# A nanobody on the aromatic face of CspA

The surface this nanobody covers on CspA, a cold-shock DNA-binding domain-containing protein from Nitrososphaerota, is a patch of aromatic side chains on β-strands, bordered by lysine-bearing loops. All structures and binding outcomes here are computer predictions, not measurements.

Target: MPNFCMILSLYAQLMVYTWCFLRNFNMETGTVKWFNQRKGFGFIEREGEAKDLFVHQTEVEGNIRDGDKVEFDIGESEKGPNATKVKRVE

Starting binder: QVQLVESGGGLVQAGGSLRLSCTASGRTSSILLIAWFRQAPGKEREFLATVWWDDGRTYYMDSVKGRFTISRDKGKNTVYLQMDSLKPEDTAVYYCTADLEDDYDADYWGQGTQVTVSS

Structure prediction before any mutation:
Amino acid sequence: MPNFCMILSLYAQLMVYTWCFLRNFNMETGTVKWFNQRKGFGFIEREGEAKDLFVHQTEVEGNIRDGDKVEFDIGESEKGPNATKVKRVE
Amino acid sequence: QVQLVESGGGLVQAGGSLRLSCTASGRTSSILLIAWFRQAPGKEREFLATVWWDDGRTYYMDSVKGRFTISRDKGKNTVYLQMDSLKPEDTAVYYCTADLEDDYDADYWGQGTQVTVSS
């Protein structure tokens, strides 16, 4: 019955890959590095990431300020990711 | 500590093109990004596009995406806004602005350059 053990191991690995893939499409979190209210944009920093994410006020639900903790989706720009659906968390 | 000067504005017929320049001087090594805004008569200042100084990343508002192209030349301390397929609605004073890495609260703006698009 050795093939049953391999089949179960592959199923378990597939479930882990599926769960990790779905989690990558969920929200991400970060901290507003700064947000310029007059210009209507700013940056979100993320733990473990070298480059900050750009955010424009049209992607912000409500208001954000320097130091706020936020959640968001990752969007795409022409040369790098930007934040979309940004909202402050409590 | 950063001065910005816009140039390249003028009168152009609809469907035409213009390239604006924004030249920075002073503490240009601290520049994080340069952005373009415009202000039409009777309207509030509108963000158009930005370019990051170090790696050349760009961001465009949907209203100008595909028609306007922002770029930079670090050797000349200059950012360009290439405007194609111009419409009378693009008539405005165009401003560049800089944000610095070490002074997030400081706002640096140019004096503006007039762009007029005739039908």

Numbering is sequential along each chain, without an antibody scheme. Each round tests swaps on the working design, the best binder so far.

## Round 1: p.Arg57Phe

What p.Arg57Phe does to predicted binding is strengthen it. In CDR2, arginine only grazes the target, whereas phenylalanine rests against target Lys51, Lys79, Gly80 and Pro81. A neutral ring probably suits these lysine-bearing loops better than another positive charge. The swap is kept.

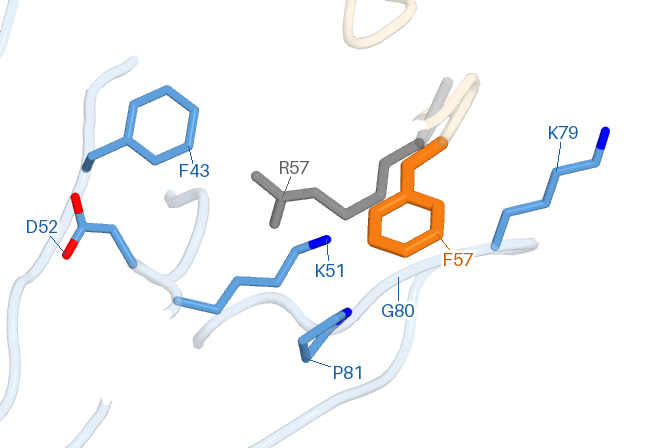
Here p.Arg57Phe (old side chain gray, new orange) appears with target Phe43, Lys51, Asp52 and Lys79 to Pro81 (blue). In every panel, a dashed line is a polar contact in that particular model; the text goes by what most predictions agree on, which may be fewer bonds.

## Round 2: p.Trp52Gln

For p.Trp52Gln, the computed verdict is favorable. This CDR2 position keeps target Phe43 but releases target Phe54, while binder Phe57 trades target Lys51 for Phe54 and Asn82. The smaller glutamine may give that ring room to settle, and it is carried forward.

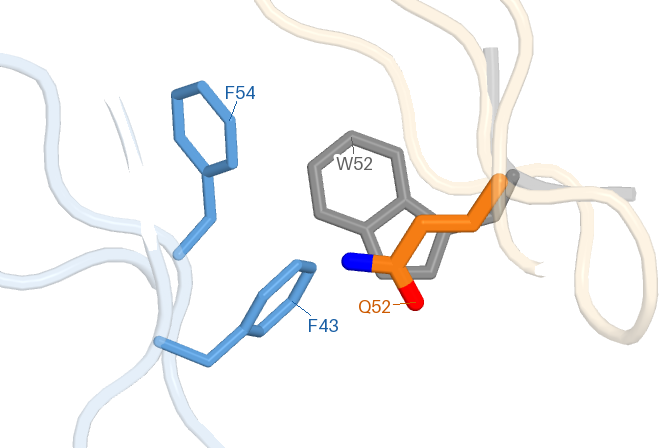
The swap p.Trp52Gln is shown with target Phe43 and Phe54.

## Round 3: p.Leu100Phe

Judged against the working design, p.Leu100Phe confers essentially no change in modelled binding. Neither side chain at this CDR3 position has a lasting contact with the target, so the ring apparently has nothing to engage. Leucine stays.

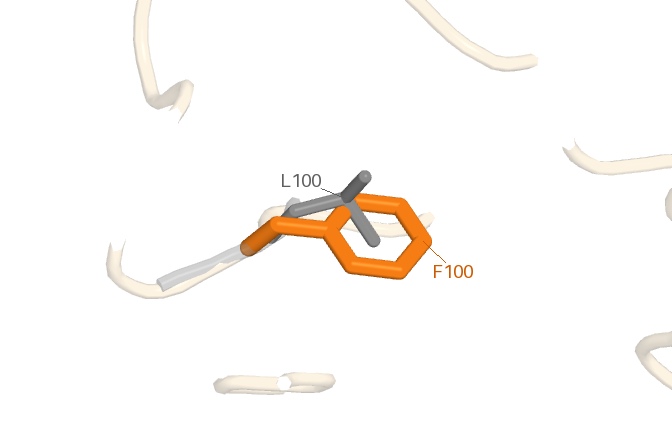
The swap p.Leu100Phe has no target residue near enough to draw.

## Round 4: p.Leu32Gly, p.Thr58Pro, p.Thr97Asp

Together, these swaps greatly weaken predicted binding. In CDR1, glycine loses leucine's contacts with target Trp34 and Phe43. In CDR2, proline leans on target Lys79, and in CDR3, aspartate replaces a hydrogen bond to target Lys39 with a salt bridge. Lost hydrophobic packing may matter, but no swap can be singled out. All are discarded.

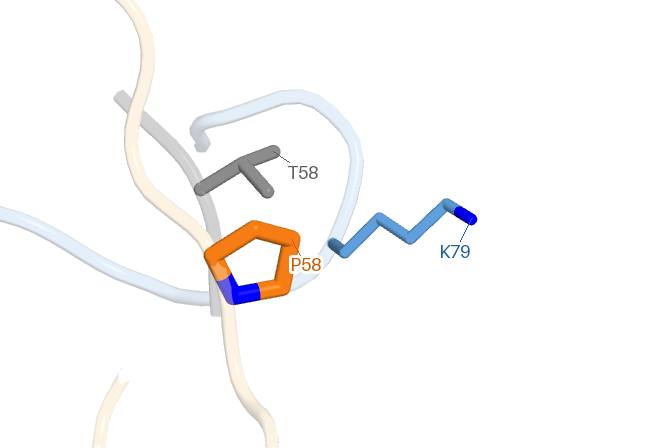
The swap p.Thr58Pro appears beside target Lys79.

## Round 5: p.Gly56Ile, p.Phe57Val, p.Asp107Ile

For this trio, the computed verdict is strongly unfavorable. Binder Ile56 finds no stable partner, and Val57 meets target Lys51 instead of Phe54, Gly80 and Asn82. In CDR3, Ile107 touches target Arg38 but cannot keep aspartate's salt bridge. The bridge from binder Asp55 to target Lys51 also disappears. Any of these changes could contribute, and the set is dropped.

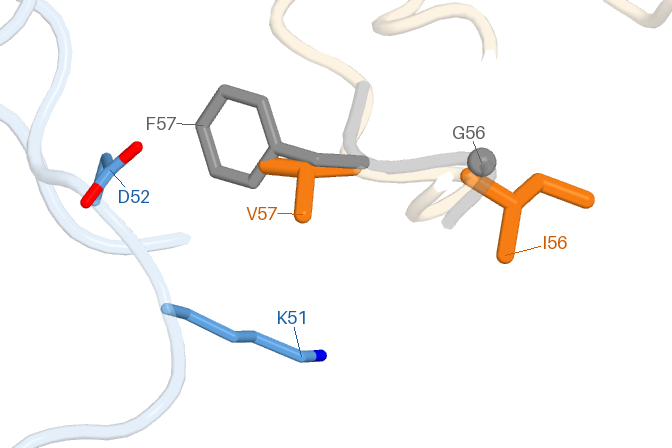
The swaps p.Phe57Val and p.Gly56Ile appear with target Lys51 and Asp52, the old binder overlaid on the new pose.

## Round 6: p.Asp55Gln

Against the working design, p.Asp55Gln confers improved predicted binding. This CDR2 residue exchanges its salt bridge with target Lys51 for packing. Binder Thr58 gains a backbone hydrogen bond with target Lys79, binder Leu33 reaches target Phe54, and binder Phe57 moves from target Phe54 and Asn82 to Pro81. A better-seated loop may outweigh the lost ion pair. Glutamine is adopted.

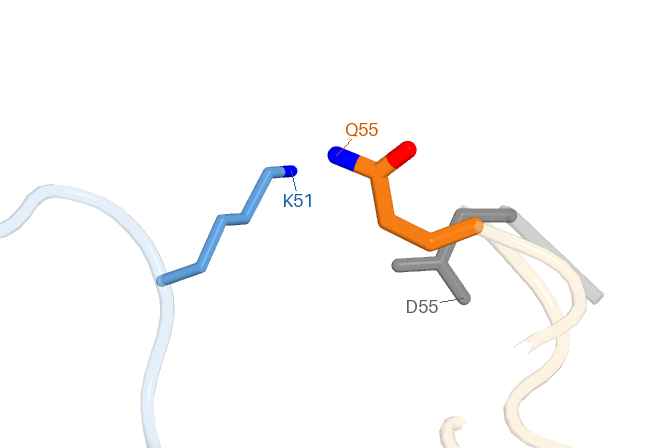
The swap p.Asp55Gln is shown with target Lys51.

## Round 7: p.Ala35Ile

What p.Ala35Ile does to modelled binding is weaken it sharply. The CDR1 alanine sits against target Phe41, where a branched side chain plausibly cannot fit. The variant has no reliable placement on the target, so crowding remains an inference. Alanine stays.

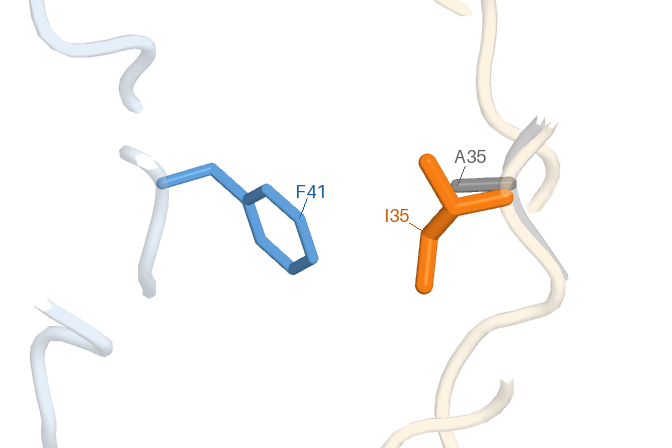
The swap p.Ala35Ile appears with target Phe41.

## Round 8: p.Gln52Arg

For p.Gln52Arg, the predicted verdict is unfavorable. Arginine still contacts target Phe43, but binder Asp54 loses a salt bridge to target Lys51, binder Leu33 leaves target Phe54, and binder Phe57 slips back off target Pro81. The long cationic side chain may unsettle CDR2, and it is rejected.

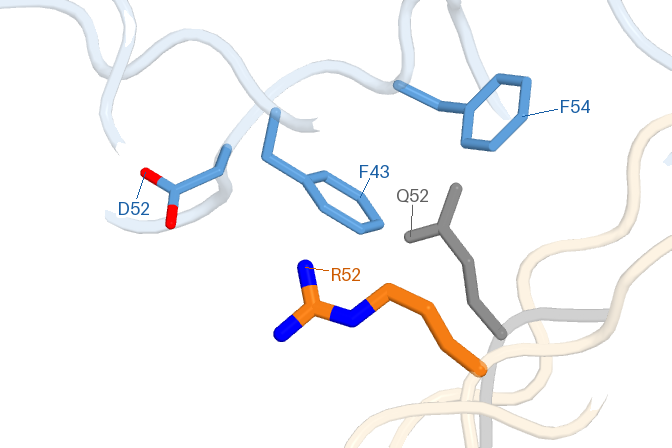
The swap p.Gln52Arg is drawn with target Phe43, Asp52 and Phe54.

## Round 9: p.Thr97Phe

Relative to the working design, p.Thr97Phe confers much diminished computed binding. The ring touches target Lys39 and Phe41, but the hydrogen bonds to that lysine from threonine and the binder's Ala98 backbone vanish. Binder Ala35 also loses target Phe41. Bulk seems a poor substitute for a compact polar fit, and threonine remains.

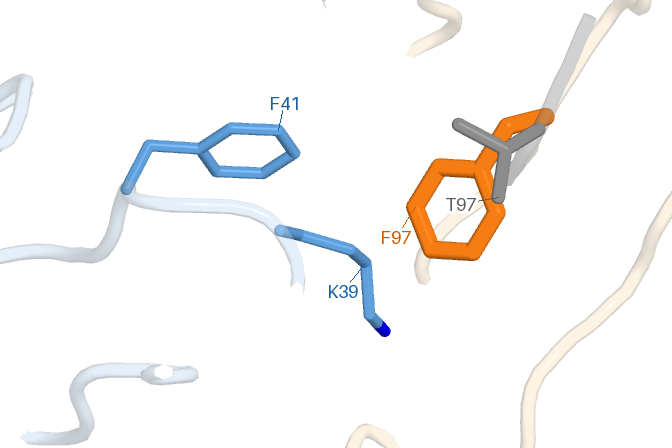
The swap p.Thr97Phe appears with target Lys39 and Phe41.

## Round 10: p.Tyr59Phe

The swap p.Tyr59Phe leaves predicted binding about as it is. Removing this CDR2 hydroxyl costs a hydrogen bond to target Glu59, while the ring still meets target Phe54, His56 and Asn82. The ring therefore seems to matter more than the hydroxyl. Tyrosine stays.

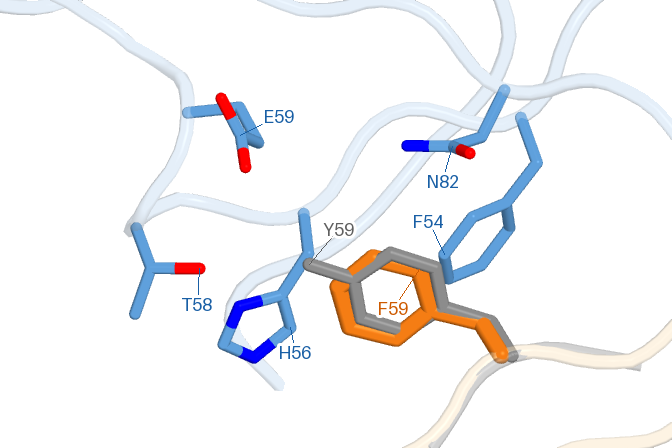
The swap p.Tyr59Phe is shown with target Phe54, His56, Thr58, Glu59 and Asn82.

## Round 11: p.Gln55Asp, p.Phe57Ser, p.Asp99Ile

For these swaps, the computed verdict is neutral. Binder Asp55 and Ser57 make polar contacts with target Lys51, but CDR2 loses its hold on target Lys79 to Pro81. In CDR3, isoleucine gives up a salt bridge to target Lys39 while extending its packing to target Asn36 and Phe41. Gains and losses may cancel. The working design is unchanged.

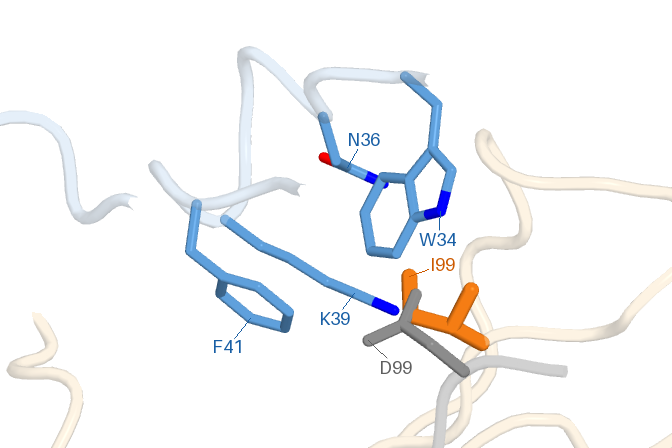
The swap p.Asp99Ile appears with target Trp34, Asn36, Lys39 and Phe41.

## Round 12: p.Phe57Leu

Judged against the working design, p.Phe57Leu confers diminished predicted binding. Where phenylalanine lies on target Gly80 and Pro81, leucine merely brushes the loop, and the neighboring backbone bond to target Lys79 is lost. Hydrophobicity alone apparently cannot replace the flat ring, which is retained.

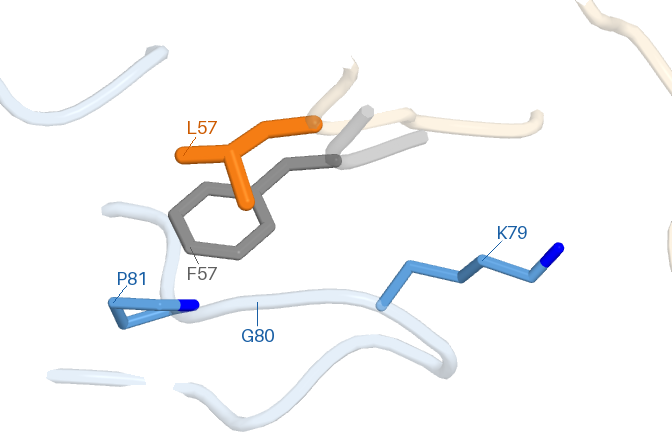
The swap p.Phe57Leu is drawn with target Lys79, Gly80 and Pro81.

## Round 13: p.Asp105Glu

What p.Asp105Glu does to modelled binding is leave it much the same. The CDR3 aspartate skims target Arg38, while the longer glutamate approaches the like-charged target Asp66. Water may screen that repulsion. The swap is not kept.

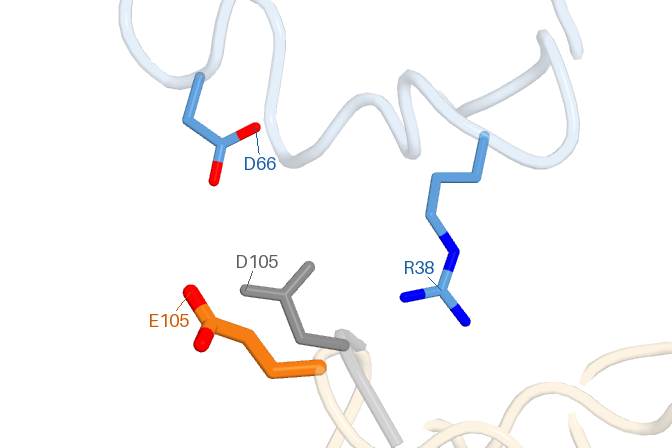
The swap p.Asp105Glu appears with target Arg38 and Asp66.

## Round 14: p.Leu32Trp

For p.Leu32Trp, the predicted verdict is strongly unfavorable. Leucine fits against target Trp34 and Phe43, and an indole may be too large there, though the variant's position is too uncertain for contacts to explain the result. Leucine remains.

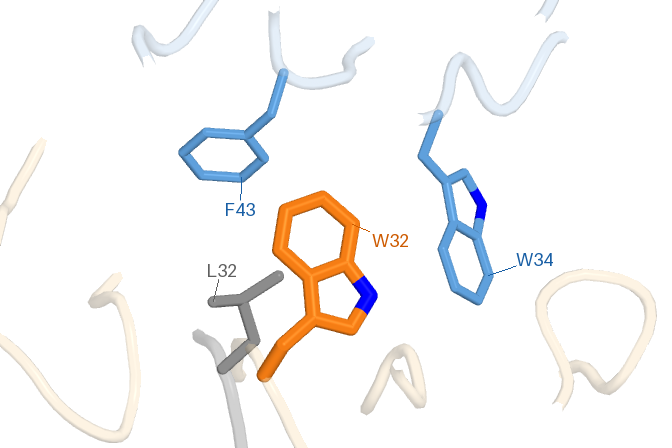
The swap p.Leu32Trp is shown with target Trp34 and Phe43.

## Round 15: p.Gln52Val

Against the working design, p.Gln52Val confers weaker computed binding. Valine keeps target Phe43, yet the same surrounding contacts disappear as with arginine. Since tryptophan, arginine and valine all trail glutamine, a flexible, neutral side chain of medium length may best position CDR2. Glutamine stays.

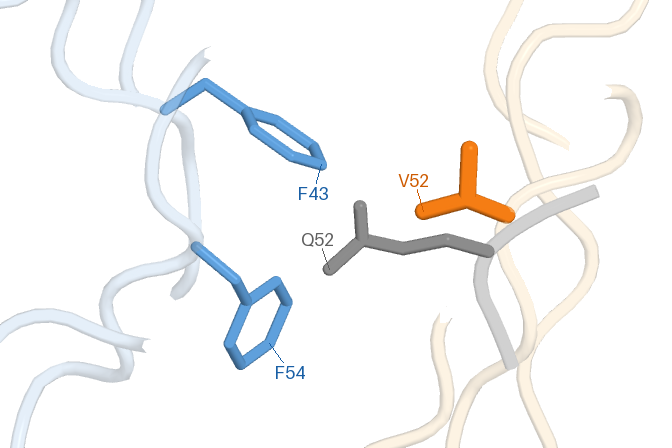
The swap p.Gln52Val appears with target Phe43 and Phe54.

## Round 16: p.Thr58Ser, p.Asp99Ile, p.Ala106Gly

Together, these swaps strengthen predicted binding. Serine preserves the backbone bond with target Lys79. Isoleucine forfeits the salt bridge but still touches target Trp34 and Lys39, and adds Phe41. The CDR3 backbone gains hydrogen bonds from Gly106 to target Lys39 and from Tyr104 to target Asn36, although binder Leu32 loosens from target Trp34. Closer seating of CDR3 may explain the gain, but credit belongs to the set, which is carried forward.

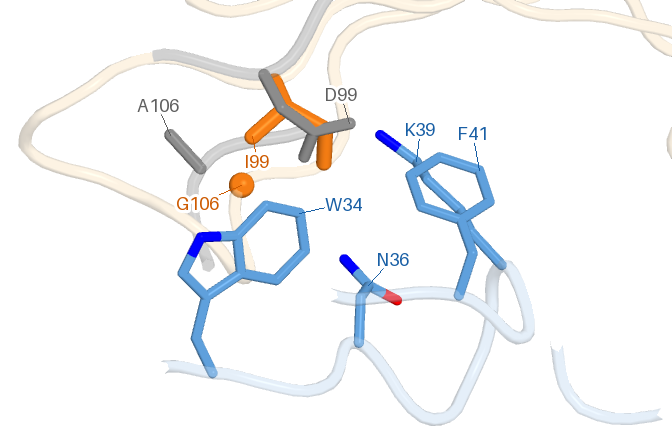
The swaps p.Asp99Ile and p.Ala106Gly appear with target Trp34, Asn36, Lys39 and Phe41.

## Round 17: p.Gln55Glu

For p.Gln55Glu, the computed verdict is neutral. Glutamine now only grazes target Lys51, whereas glutamate forms a salt bridge with it. The cost of stripping water from both charges may offset their attraction. Glutamine is retained.

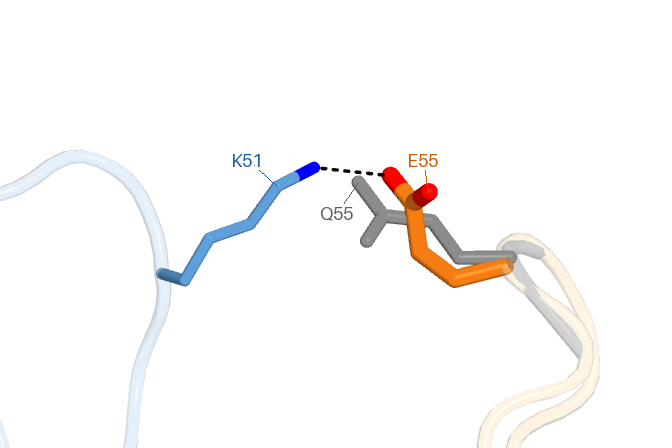
The swap p.Gln55Glu is drawn with target Lys51.

## Round 18: p.Leu32Asn

Relative to the working design, p.Leu32Asn confers diminished modelled binding. Both residues only skim target Trp34, so local contacts do not explain the decline. It may be indirect, as binder Ser58 loses its bond with target Lys79 and binder Tyr59 leaves target His56. The swap is dropped.

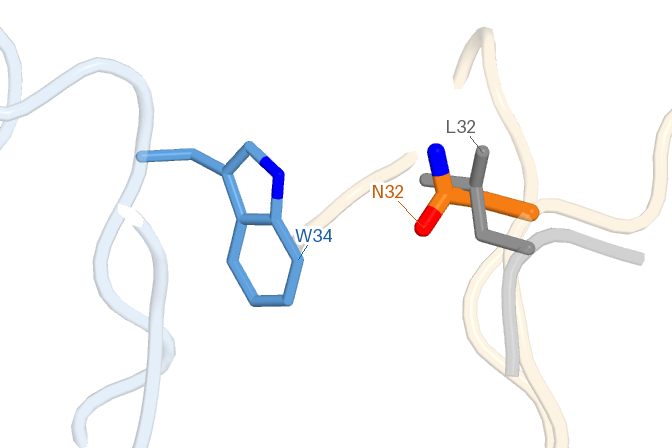
The swap p.Leu32Asn appears with target Trp34.

## Round 19: p.Tyr59Phe, p.Tyr104Thr, p.Asp107Val

What these swaps do to predicted binding is weaken it severely. No dependable complex emerges. Because p.Tyr59Phe alone is neutral in an earlier design, suspicion falls on losing binder Tyr104's ring against target Trp34, binder Asp107's salt bridge with target Arg38, or both. None is kept.

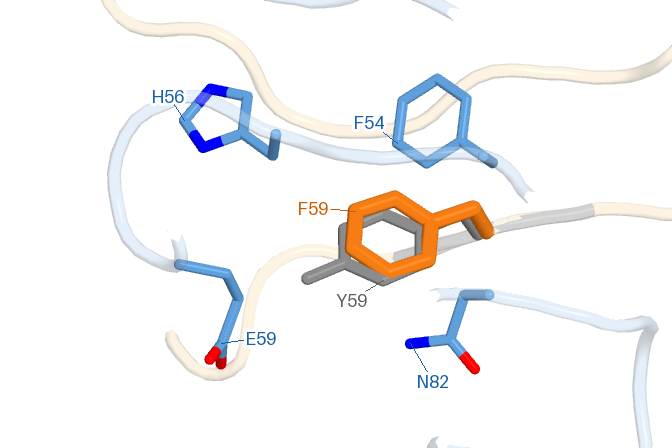
The swap p.Tyr59Phe appears with target Phe54, His56, Glu59 and Asn82, the variant overlaid on the earlier design's pose.

## What the target wants

The best design is that of round 16, carrying p.Trp52Gln, p.Asp55Gln, p.Arg57Phe, p.Thr58Ser, p.Asp99Ile and p.Ala106Gly. It is predicted to bind far better than the start, with a confidently modelled interface.

Final binder: QVQLVESGGGLVQAGGSLRLSCTASGRTSSILLIAWFRQAPGKEREFLATVQWDQGFSYYMDSVKGRFTISRDKGKNTVYLQMDSLKPEDTAVYYCTAILEDDYDGDYWGQGTQVTVSS

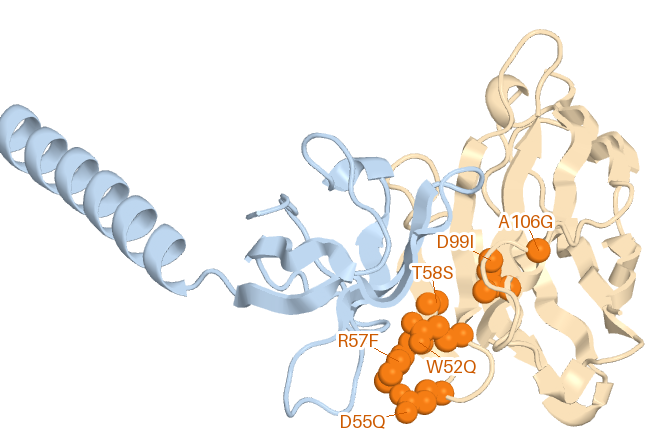
The final complex shows the target in pale blue and the binder in pale orange, with changed side chains as orange spheres.

The predictions favor a largely hydrophobic cover for target Trp34, Phe41, Phe43, Phe54 and His56, supplied by binder Leu33, Ala35, Phe37, Phe47, Tyr59, Ile99 and Tyr104. In CDR2, they favor glutamine at 52, glutamine or glutamate at 55, and phenylalanine at 57 against target Gly80 and Pro81. Target Arg38 and Lys39 are met by polar CDR3 partners: compact Thr97, acidic Asp107 and backbone hydrogen bonds. Support for the choices at binder positions 58, 99, 104, 106 and 107 comes only from combined swaps.

The predictions disfavor added bulk at binder positions 32, 35 and 97, asparagine in place of leucine at 32, and arginine at 52 or 57. On this surface, a close fit is expected to count for more than an extra salt bridge.